User: Which surface does this antibody Fv cover on its target, a DUF433 domain-containing protein from Bryobacterales?

Target: MADTITNSTVDWTQCELIECVPGKVSGRPVVRGTRIMPDAIAGSYELGESIKELQAGFPTLTEAQIIRLIDFARQHHS

Starting binder: VH: EVKLDETGGGLVQPGRPMKLSCVASGFTISDHYLNWVRQSPEKGLEWVAQIKTKSRNYETYYSDSVKGRFTISRDDSKSSVYLQMNNLRAEDMGIYYCTSNGGTEYYWGQGTLVTVSA VL: DVVMTQTPLSLPVSLGDQASISCRSSQSLEDELGTSLLHWYLQKPGQSPKLLIYKVSNRASGVPDRFSGSGSGTDFTLKISRVEAEDLGVYFCSQQSYRPLTFGGGTKLEIK

Structure prediction before any mutation:
């Protein structure tokens, strides 16, 4: 599957906030206890969403979790 | 060649509707946030509306001056974004640009003129 | 709304001069991660705005290195080290850090 022109695919299996559960979002990485894919968080931030907007759009996530996901994605790209 | 082509502008009477279209070519819009921005001599550049990506459930946002009257939509399979404008007012007059934000790409179309006159 | 104030409104130059344009925001654009979504555009006569600089200091693809952006917090600067005829037009700053997205009023770069 081709990536967007801005980012490489992040390997989320090393992130402590992420689980892959068979039958949940086809086994794709999601934030533990949710159906939220972490690429939606990190990708949206890179498109200019604020932390506040992300928290409002994904109210089950804390600001700290959102920041952690963004930092993790950045560490994988740099 | 990256291109955004707006169409649908023209002369319209106050209170009447108008629909703008914008077609993208040379890039894929599915991972871009899409906006309409208008430009007038009196107010300069003004953001009008935004529609987000599929991963953000295509959420929409509007400036207060157009909320309730304008609707932004997108069709990624047609590489298109639209602006439905209802109950047009004189202050809506200007050149309307569609824009596309891909994080490091901030593309603008050439604009379509909307004139609101009795 | 975040107000973006540009100075000067008009900047007459001779070709080859250095030019400096200021953009000030009514509140800090820096987020919790140190990112400021401050962008610069050039609008040439009869054309739409074109991106020059994104996120304060990053040149867009194809933009010559005589253009540079700097700043933080509320104060931002665009510099052109050697003005060429193709650089003439109106420069806008914009902020994307807060909704609604807002633009500066523009700075016209013109020949003396």
């Amino acid at each position: 599957m081709a990536d967007t022109i801005t980012n490489s695919t992040v390997d989320w299996t090393q992130c402590e906030l992420i689980e892959c559960v068979p039958g949940k979002v086809s086994g794709r990485p999601v934030v533990r206890g949710t159906r939220i894919m972490p690429d939606a968080i990190a990708g949206s931030y890179e498109l200019g969403e604020s932390i506040k907007e992300l928290q409002a759009g994904f109210p089950t996530l804390t600001e700290a979790q959102i920041i952690r996901l963004i930092d993790f994605a950045r560490q994988h790209h740099s | 060649e990256v291109k955004l082509d707006e169409t649908g502008g023209g002369l319209v009477q106050p209170g009447r509707p108008m629909k703008l279209s914008c077609v993208a070519s040379g890039f894929t819009i599915s991972d871009h946030y899409l906006n309409w921005v208008r430009q007038s001599p009196e107010k300069g550049l003004e953001w009008v509306a935004q529609i987000k990506t599929k991963s953000r459930n295509y959420e929409t946002y509007y400036s207060d001056s157009v909320k309730g009257r304008f609707t932004i939509s997108r069709d990624d399979s047609k590489s298109s974004v639209y602006l439905q404008m209802n109950n047009l007012r004189a202050e809506d007059m200007g050149i309307y640009y569609c824009t596309s934000n891909g994080g490091t790409e901030y593309y603008w179309g050439q604009g379509t003129l909307v004139t609101v006159s009795a | 709304d975040v107000v973006m104030t540009q100075t000067p409104l008009s900047l007459p130059v001779s070709l080859g001069d250095q030019a400096s344009i200021s953009c000030r925001s009514s509140q800090s654009l820096e987020d919790e991660l140190g990112t400021s979504l401050l962008h610069w555009y050039l609008q040439k006569p009869g054309q739409s705005p074109k991106l020059l600089i994104y996120k304060v200091s990053n040149r867009a693809s194809g933009v010559p290195d005589r253009f540079s952006g700097s700043g933080s917090g509320t104060d931002f600067t665009l510099k052109i080290s050697r003005v060429e005829a193709e650089d003439l037009g109106v420069y806008f700053c914009s902020q994307q850090s807060y909704r609604p997205l807002t633009f500066g009023g523009g700075t016209k770069l013109e020949i003396k």

Advisor: It covers a mostly helical patch with hydrophobic residues such as Tyr45, Leu47, Ile51 and Ile70 beside acidic Glu46, Glu49 and Glu53. Numbering is sequential along each chain. Every structure here, and every gain, loss or tie, is a computational estimate rather than a measurement.

User: Would it bind better or worse after heavy-chain Gly103→Phe + light-chain Glu32→Ile + Leu33→Ile + Thr35→Ile?

Advisor: Neither, it should be similar. Phe103 reaches the target's N-terminal segment, Glu46 and Leu47, and Ile32 removes a negative charge near target Glu63. However, Ile35 cannot keep threonine's hydrogen bonds to target Tyr45 and Arg74, and heavy-chain Asn101 loses its backbone partner. Gains and losses may cancel.

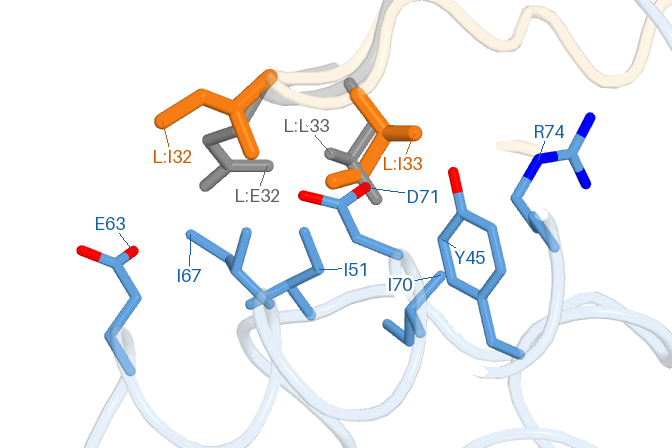
Light-chain Leu33→Ile + Glu32→Ile near target Tyr45, Ile51 and Ile67, with old side chains gray, new ones orange and target residues blue. Throughout, dashed lines are the polar contacts of just the one model drawn; only those that persist from model to model count as bonds in the text.

User: Hypothetically, would heavy-chain Arg56→Tyr + Glu105→Met + light-chain Asp31→Ser + Glu32→Gln make binding worse or better?

Advisor: Far worse, by prediction, and this design has no reliable modelled placement. In the baseline, Arg56 forms a salt bridge with target Glu49 and Asp31 hydrogen-bonds to target Tyr45. Disturbing both may be costly, but no single mutation can be blamed.

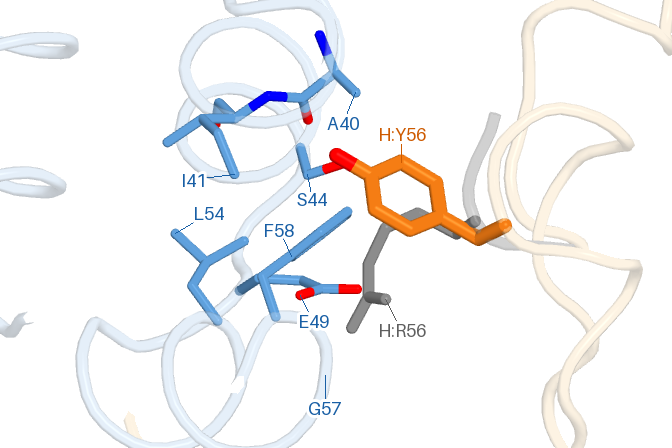
Heavy-chain Arg56→Tyr, overlaid on the baseline pose, near target Glu49 and Phe58.

User: Briefly, how does heavy-chain Glu105→Asp change binding?

Advisor: It should leave binding as is. The acidic side chain gets shorter, and neither version makes lasting contact with the target.

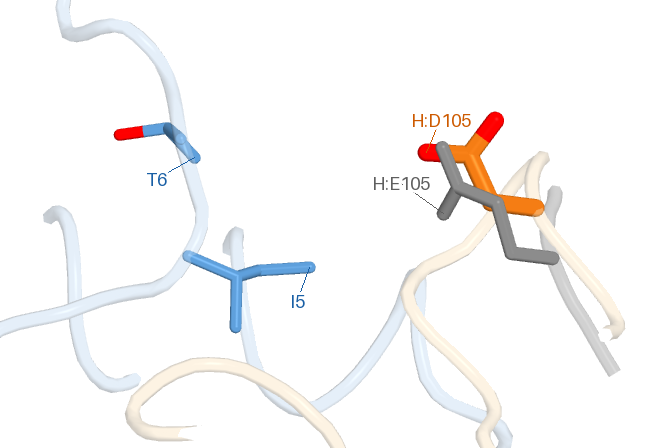
Heavy-chain Glu105→Asp with target Ile5 and Thr6.

User: Is heavy-chain Thr53→Ile enhancing, neutral or detrimental?

Advisor: Neutral, in the prediction. Both residues only graze target Leu47, so the more hydrophobic side chain probably finds little to bury.

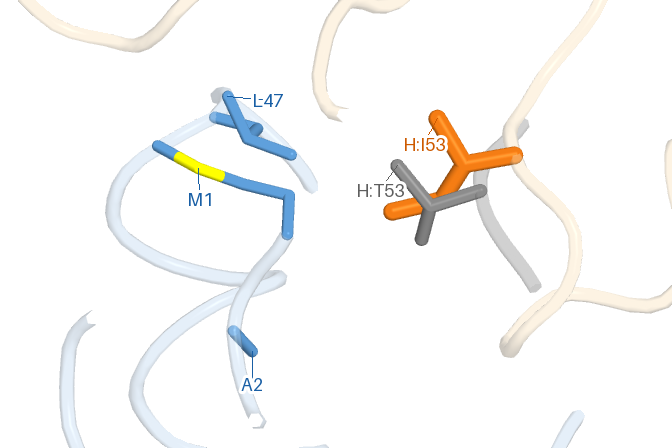
Heavy-chain Thr53→Ile with target Met1, Ala2 and Leu47.

User: Would binding be better or worse after heavy-chain Arg56→Tyr alone?

Advisor: Worse, the prediction says. In CDR-H2, tyrosine still lies against target Glu49 and Phe58 and adds Ser44, but the salt bridge to Glu49 disappears. Positive charge seems more valuable here than extra packing.

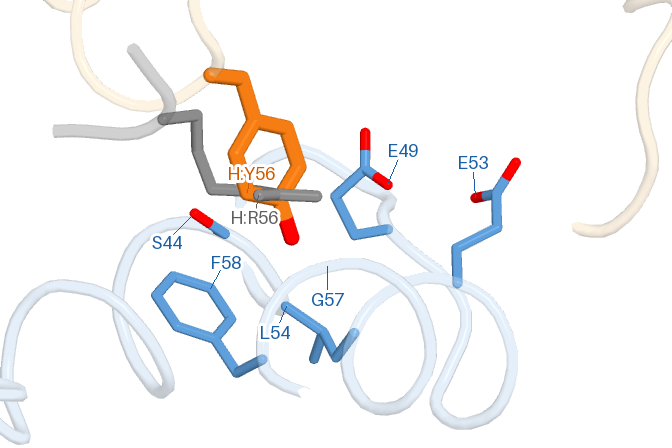
Heavy-chain Arg56→Tyr near target Ser44, Glu49 and Phe58.

User: Would heavy-chain Asp31→Tyr + Asn101→Leu + Glu105→Phe + light-chain Leu33→Val make it worse or better?

Advisor: Predicted binding is worse. Val33 adds contact with target Ile51 and Ile67, but Tyr31 merely brushes the target and Phe105 finds no stable partner. Leu101 gives up the hydrogen bond to the target's Leu47 backbone, and light-chain Leu37 leaves target Gly48. These losses may outweigh a new backbone hydrogen bond between heavy-chain Gly103 and target Glu46.

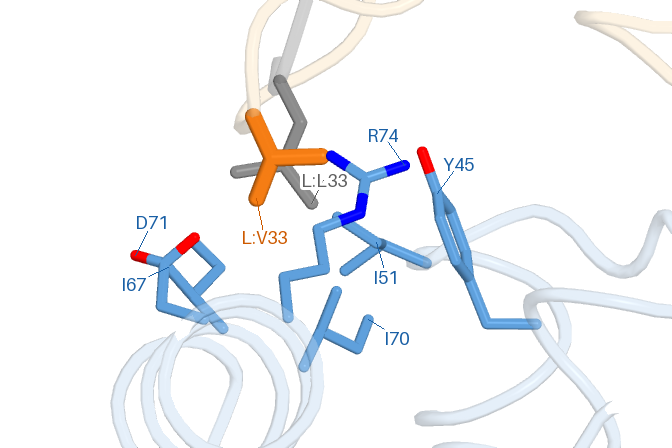
Light-chain Leu33→Val near target Tyr45, Ile51, Ile67 and Ile70.

User: What does heavy-chain Tyr33→Leu do?

Advisor: It boosts predicted binding, and this design becomes the baseline. The CDR-H1 tyrosine touches target Leu47 and hydrogen-bonds to Glu49. Leucine keeps only the Leu47 contact, while heavy-chain Ser55 now meets target Ala40. A smaller hydrophobic side chain may let the neighboring loop settle closer.

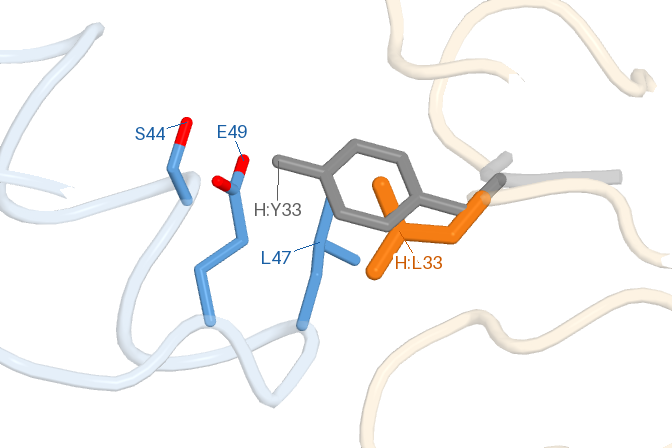
Heavy-chain Tyr33→Leu near target Leu47 and Glu49.

User: How would you classify heavy-chain Leu33→Pro?

Advisor: Strongly detrimental to predicted affinity. The contact with target Leu47 goes, as does that between heavy-chain Ser55 and target Ala40, and new light-chain contacts with target Ile51 and Gly48 do not compensate. Proline is probably too short, and may distort the loop.

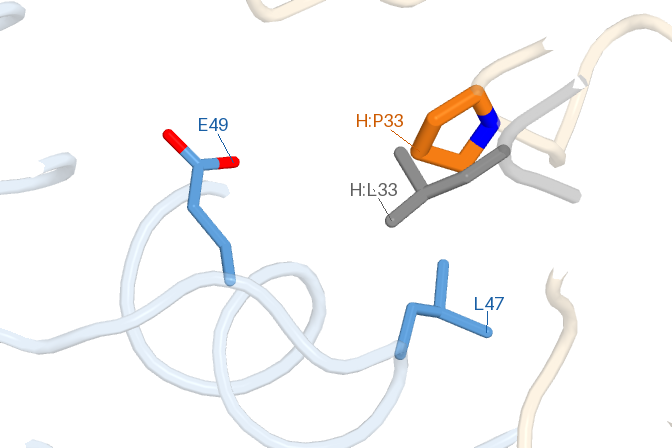
Heavy-chain Leu33→Pro with target Leu47 and Glu49.

User: Better or worse after heavy-chain Ser55→Glu?

Advisor: Neither, it should be similar. Glutamate rests against target Ala40 as serine does, without finding a charged partner. Light-chain Asp31 loses some packing with target Tyr45, to little apparent effect.

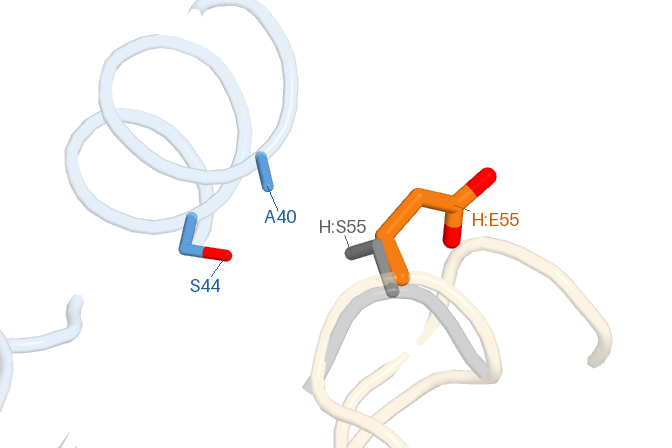
Heavy-chain Ser55→Glu near target Ala40 and Ser44.

User: Hypothetically, would heavy-chain Thr53→Ile + light-chain Leu33→His + Leu37→Thr + Arg99→Lys make it worse or better?

Advisor: Far worse, as modelled. His33 gains a hydrogen bond to target Asp71 but abandons Tyr45, Ile51 and Ile67, and Thr37 no longer reaches target Gly48. Lys99 keeps the salt bridge to target Glu53, and Ile53 stays peripheral. Lost hydrophobic contact is a plausible cause, though the mutations are not separated.

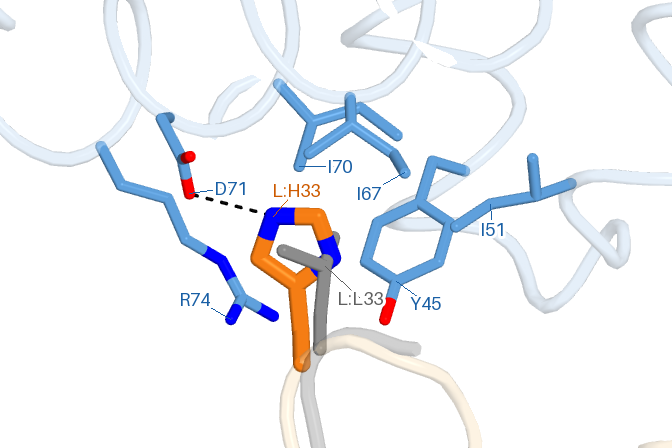
Light-chain Leu33→His near target Tyr45, Ile70 and Asp71.

User: Briefly, how does light-chain Thr35→Arg change binding?

Advisor: It boosts predicted binding and is carried into the baseline. In CDR-L1, threonine offers a hydrogen bond to target Tyr45. Arginine keeps it, lies along Tyr45 and Gly48, and bonds to the backbone of Tyr45 and Glu49. Its length and hydrogen-bond donors seem well suited to the carbonyls at this helix end.

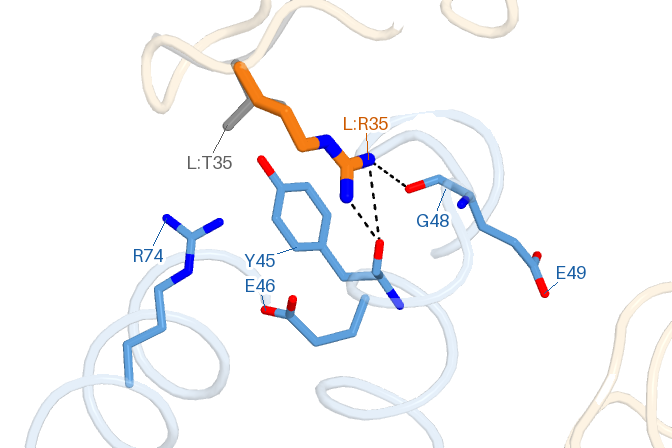
Light-chain Thr35→Arg near target Tyr45, Gly48 and Glu49.

User: Enhancing, neutral or detrimental: heavy-chain Leu33→Asp + Lys52→Tyr + Gly103→Ala + light-chain Glu32→Gln?

Advisor: Detrimental, by prediction. Asp33 puts negative charge beside target Glu49, while Tyr52 trades salt bridges with target Glu49 and Glu53 for a hydrogen bond to Glu53. Gln32 removes the repulsion near target Glu63 and Ala103 meets target Glu46, but the poorer charge match around Glu49 may dominate.

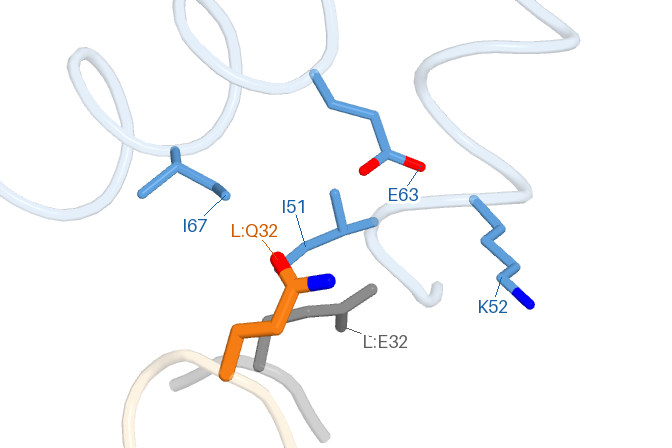
Light-chain Glu32→Gln near target Ile51 and Glu63.

User: Would it bind better or worse after light-chain Arg99→Phe?

Advisor: Neither, it should be similar. This CDR-L3 position loses its salt bridge with target Glu53 but stays in contact, and heavy-chain Leu33 now touches target Glu49. That salt bridge appears dispensable.

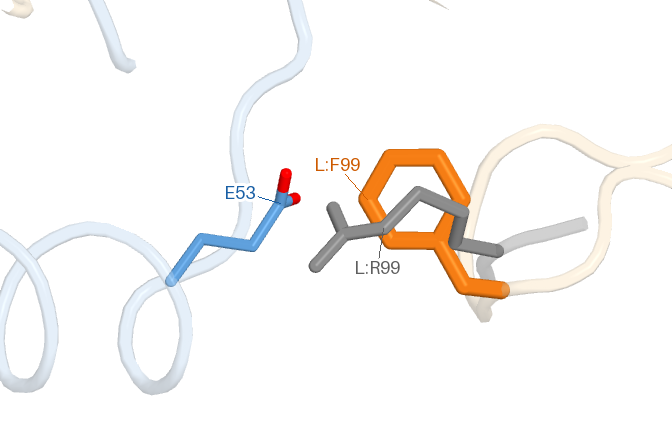
Light-chain Arg99→Phe beside target Glu53.

User: And would light-chain Leu33→Trp make it worse or better?

Advisor: Neither better nor worse, in the prediction. Tryptophan retains leucine's contacts with target Tyr45, Ile51 and Ile70, extends to Ile67, Asp71 and Arg74, and hydrogen-bonds to Asp71. The contacts do not explain why this brings no gain.

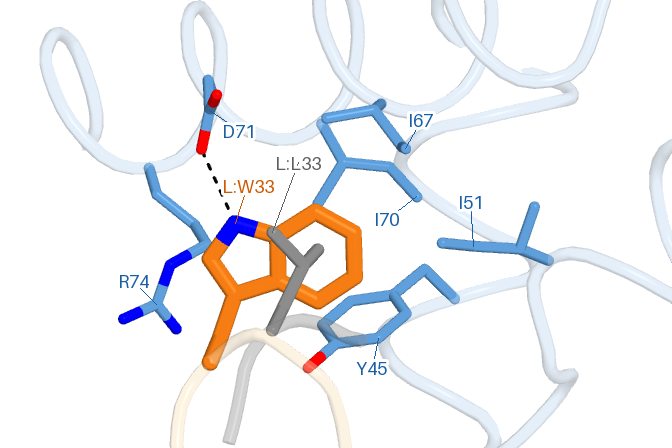
Light-chain Leu33→Trp near target Tyr45, Ile70, Asp71 and Arg74.

User: What does heavy-chain Gly103→Ser + light-chain Leu33→Trp + Tyr98→His + Arg99→Phe do to binding?

Advisor: It boosts predicted binding, and all four mutations enter the baseline. Trp33 and Phe99 make the same contacts as they do singly, where each is neutral. Ser103 only skims target Glu46 and Leu47, and His98 has no lasting partner. Light-chain Asp31 regains packing with target Tyr45, while heavy-chain Asn101 loses its hydrogen bond. The benefit belongs to the combination, with no clear explanation in the contacts.

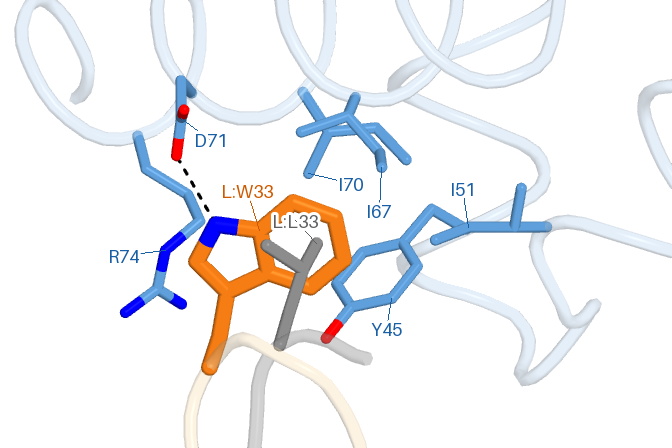
Light-chain Leu33→Trp near target Tyr45, Ile51, Ile70 and Asp71.

User: How would you classify light-chain Phe99→Ser?

Advisor: Neutral for predicted affinity, so Phe99 stays. Serine still touches target Glu53 and adds a hydrogen bond. With arginine, phenylalanine and serine faring alike, this position seems permissive.

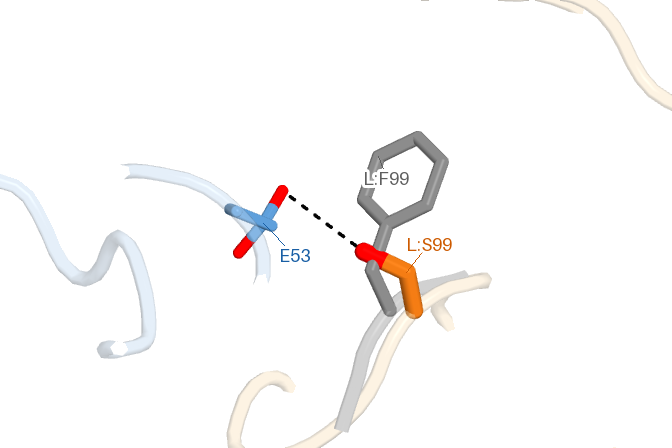
Light-chain Phe99→Ser beside target Glu53.

User: Better or worse after heavy-chain Ser55→Tyr?

Advisor: Neither, it should be similar, and the baseline stands. Tyrosine keeps target Ala40 and reaches Ile5, and heavy-chain Asp31 meets target Thr4, but heavy-chain Arg56 loses target Ser44. Reaching the target's N-terminal segment seems to add little.

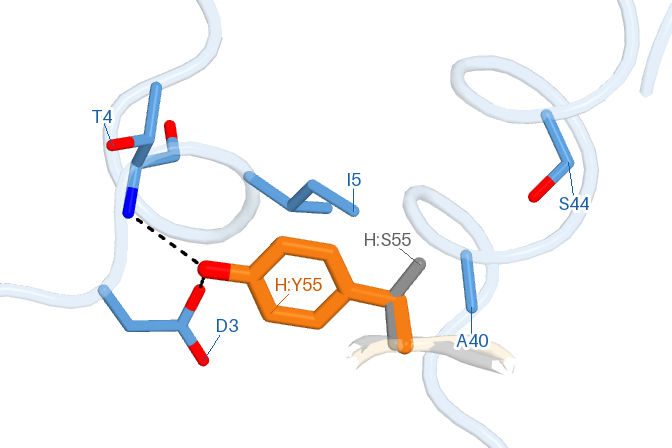
Heavy-chain Ser55→Tyr near target Ile5, Ala40 and Ser44.

User: Which design comes out best overall?

Advisor: The one carrying heavy-chain Tyr33→Leu + Gly103→Ser and light-chain Leu33→Trp + Thr35→Arg + Tyr98→His + Arg99→Phe. It is predicted to bind far better than the start, with a confidently modelled interface.

Its sequence: VH: EVKLDETGGGLVQPGRPMKLSCVASGFTISDHLLNWVRQSPEKGLEWVAQIKTKSRNYETYYSDSVKGRFTISRDDSKSSVYLQMNNLRAEDMGIYYCTSNGSTEYYWGQGTLVTVSA VL: DVVMTQTPLSLPVSLGDQASISCRSSQSLEDEWGRSLLHWYLQKPGQSPKLLIYKVSNRASGVPDRFSGSGSGTDFTLKISRVEAEDLGVYFCSQQSHFPLTFGGGTKLEIK

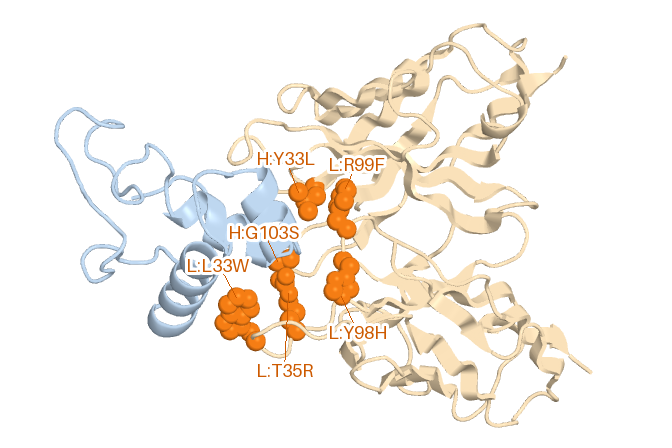
The whole final complex, target pale blue and binder pale orange, with side chains that differ from the start as orange spheres.

User: So what does this target want from a binder?

Advisor: The predictions favor positive charge around target Glu49, supplied by heavy-chain Arg56 and Lys52, with the evidence clearest for Arg56. They favor leucine at heavy-chain position 33 against target Leu47, and a long hydrogen-bond donor, light-chain Arg35, at the backbone of target Tyr45 and Glu49.

Light-chain position 33 suits leucine or tryptophan across target Tyr45, Ile51 and Ile70. The best design also retains light-chain Asp31 on target Tyr45, Leu37 on target Gly48 and Gln96 on the target's Leu47 backbone. Heavy-chain positions 53, 55 and 105 and light-chain position 99 tolerate the single mutations tried.

The predictions argue against proline at heavy-chain position 33 and against trading Arg56 for tyrosine. Less certainly, since these changes come in groups, they disfavor acid beside target Glu49 and polar replacements for light-chain Leu33 and Leu37.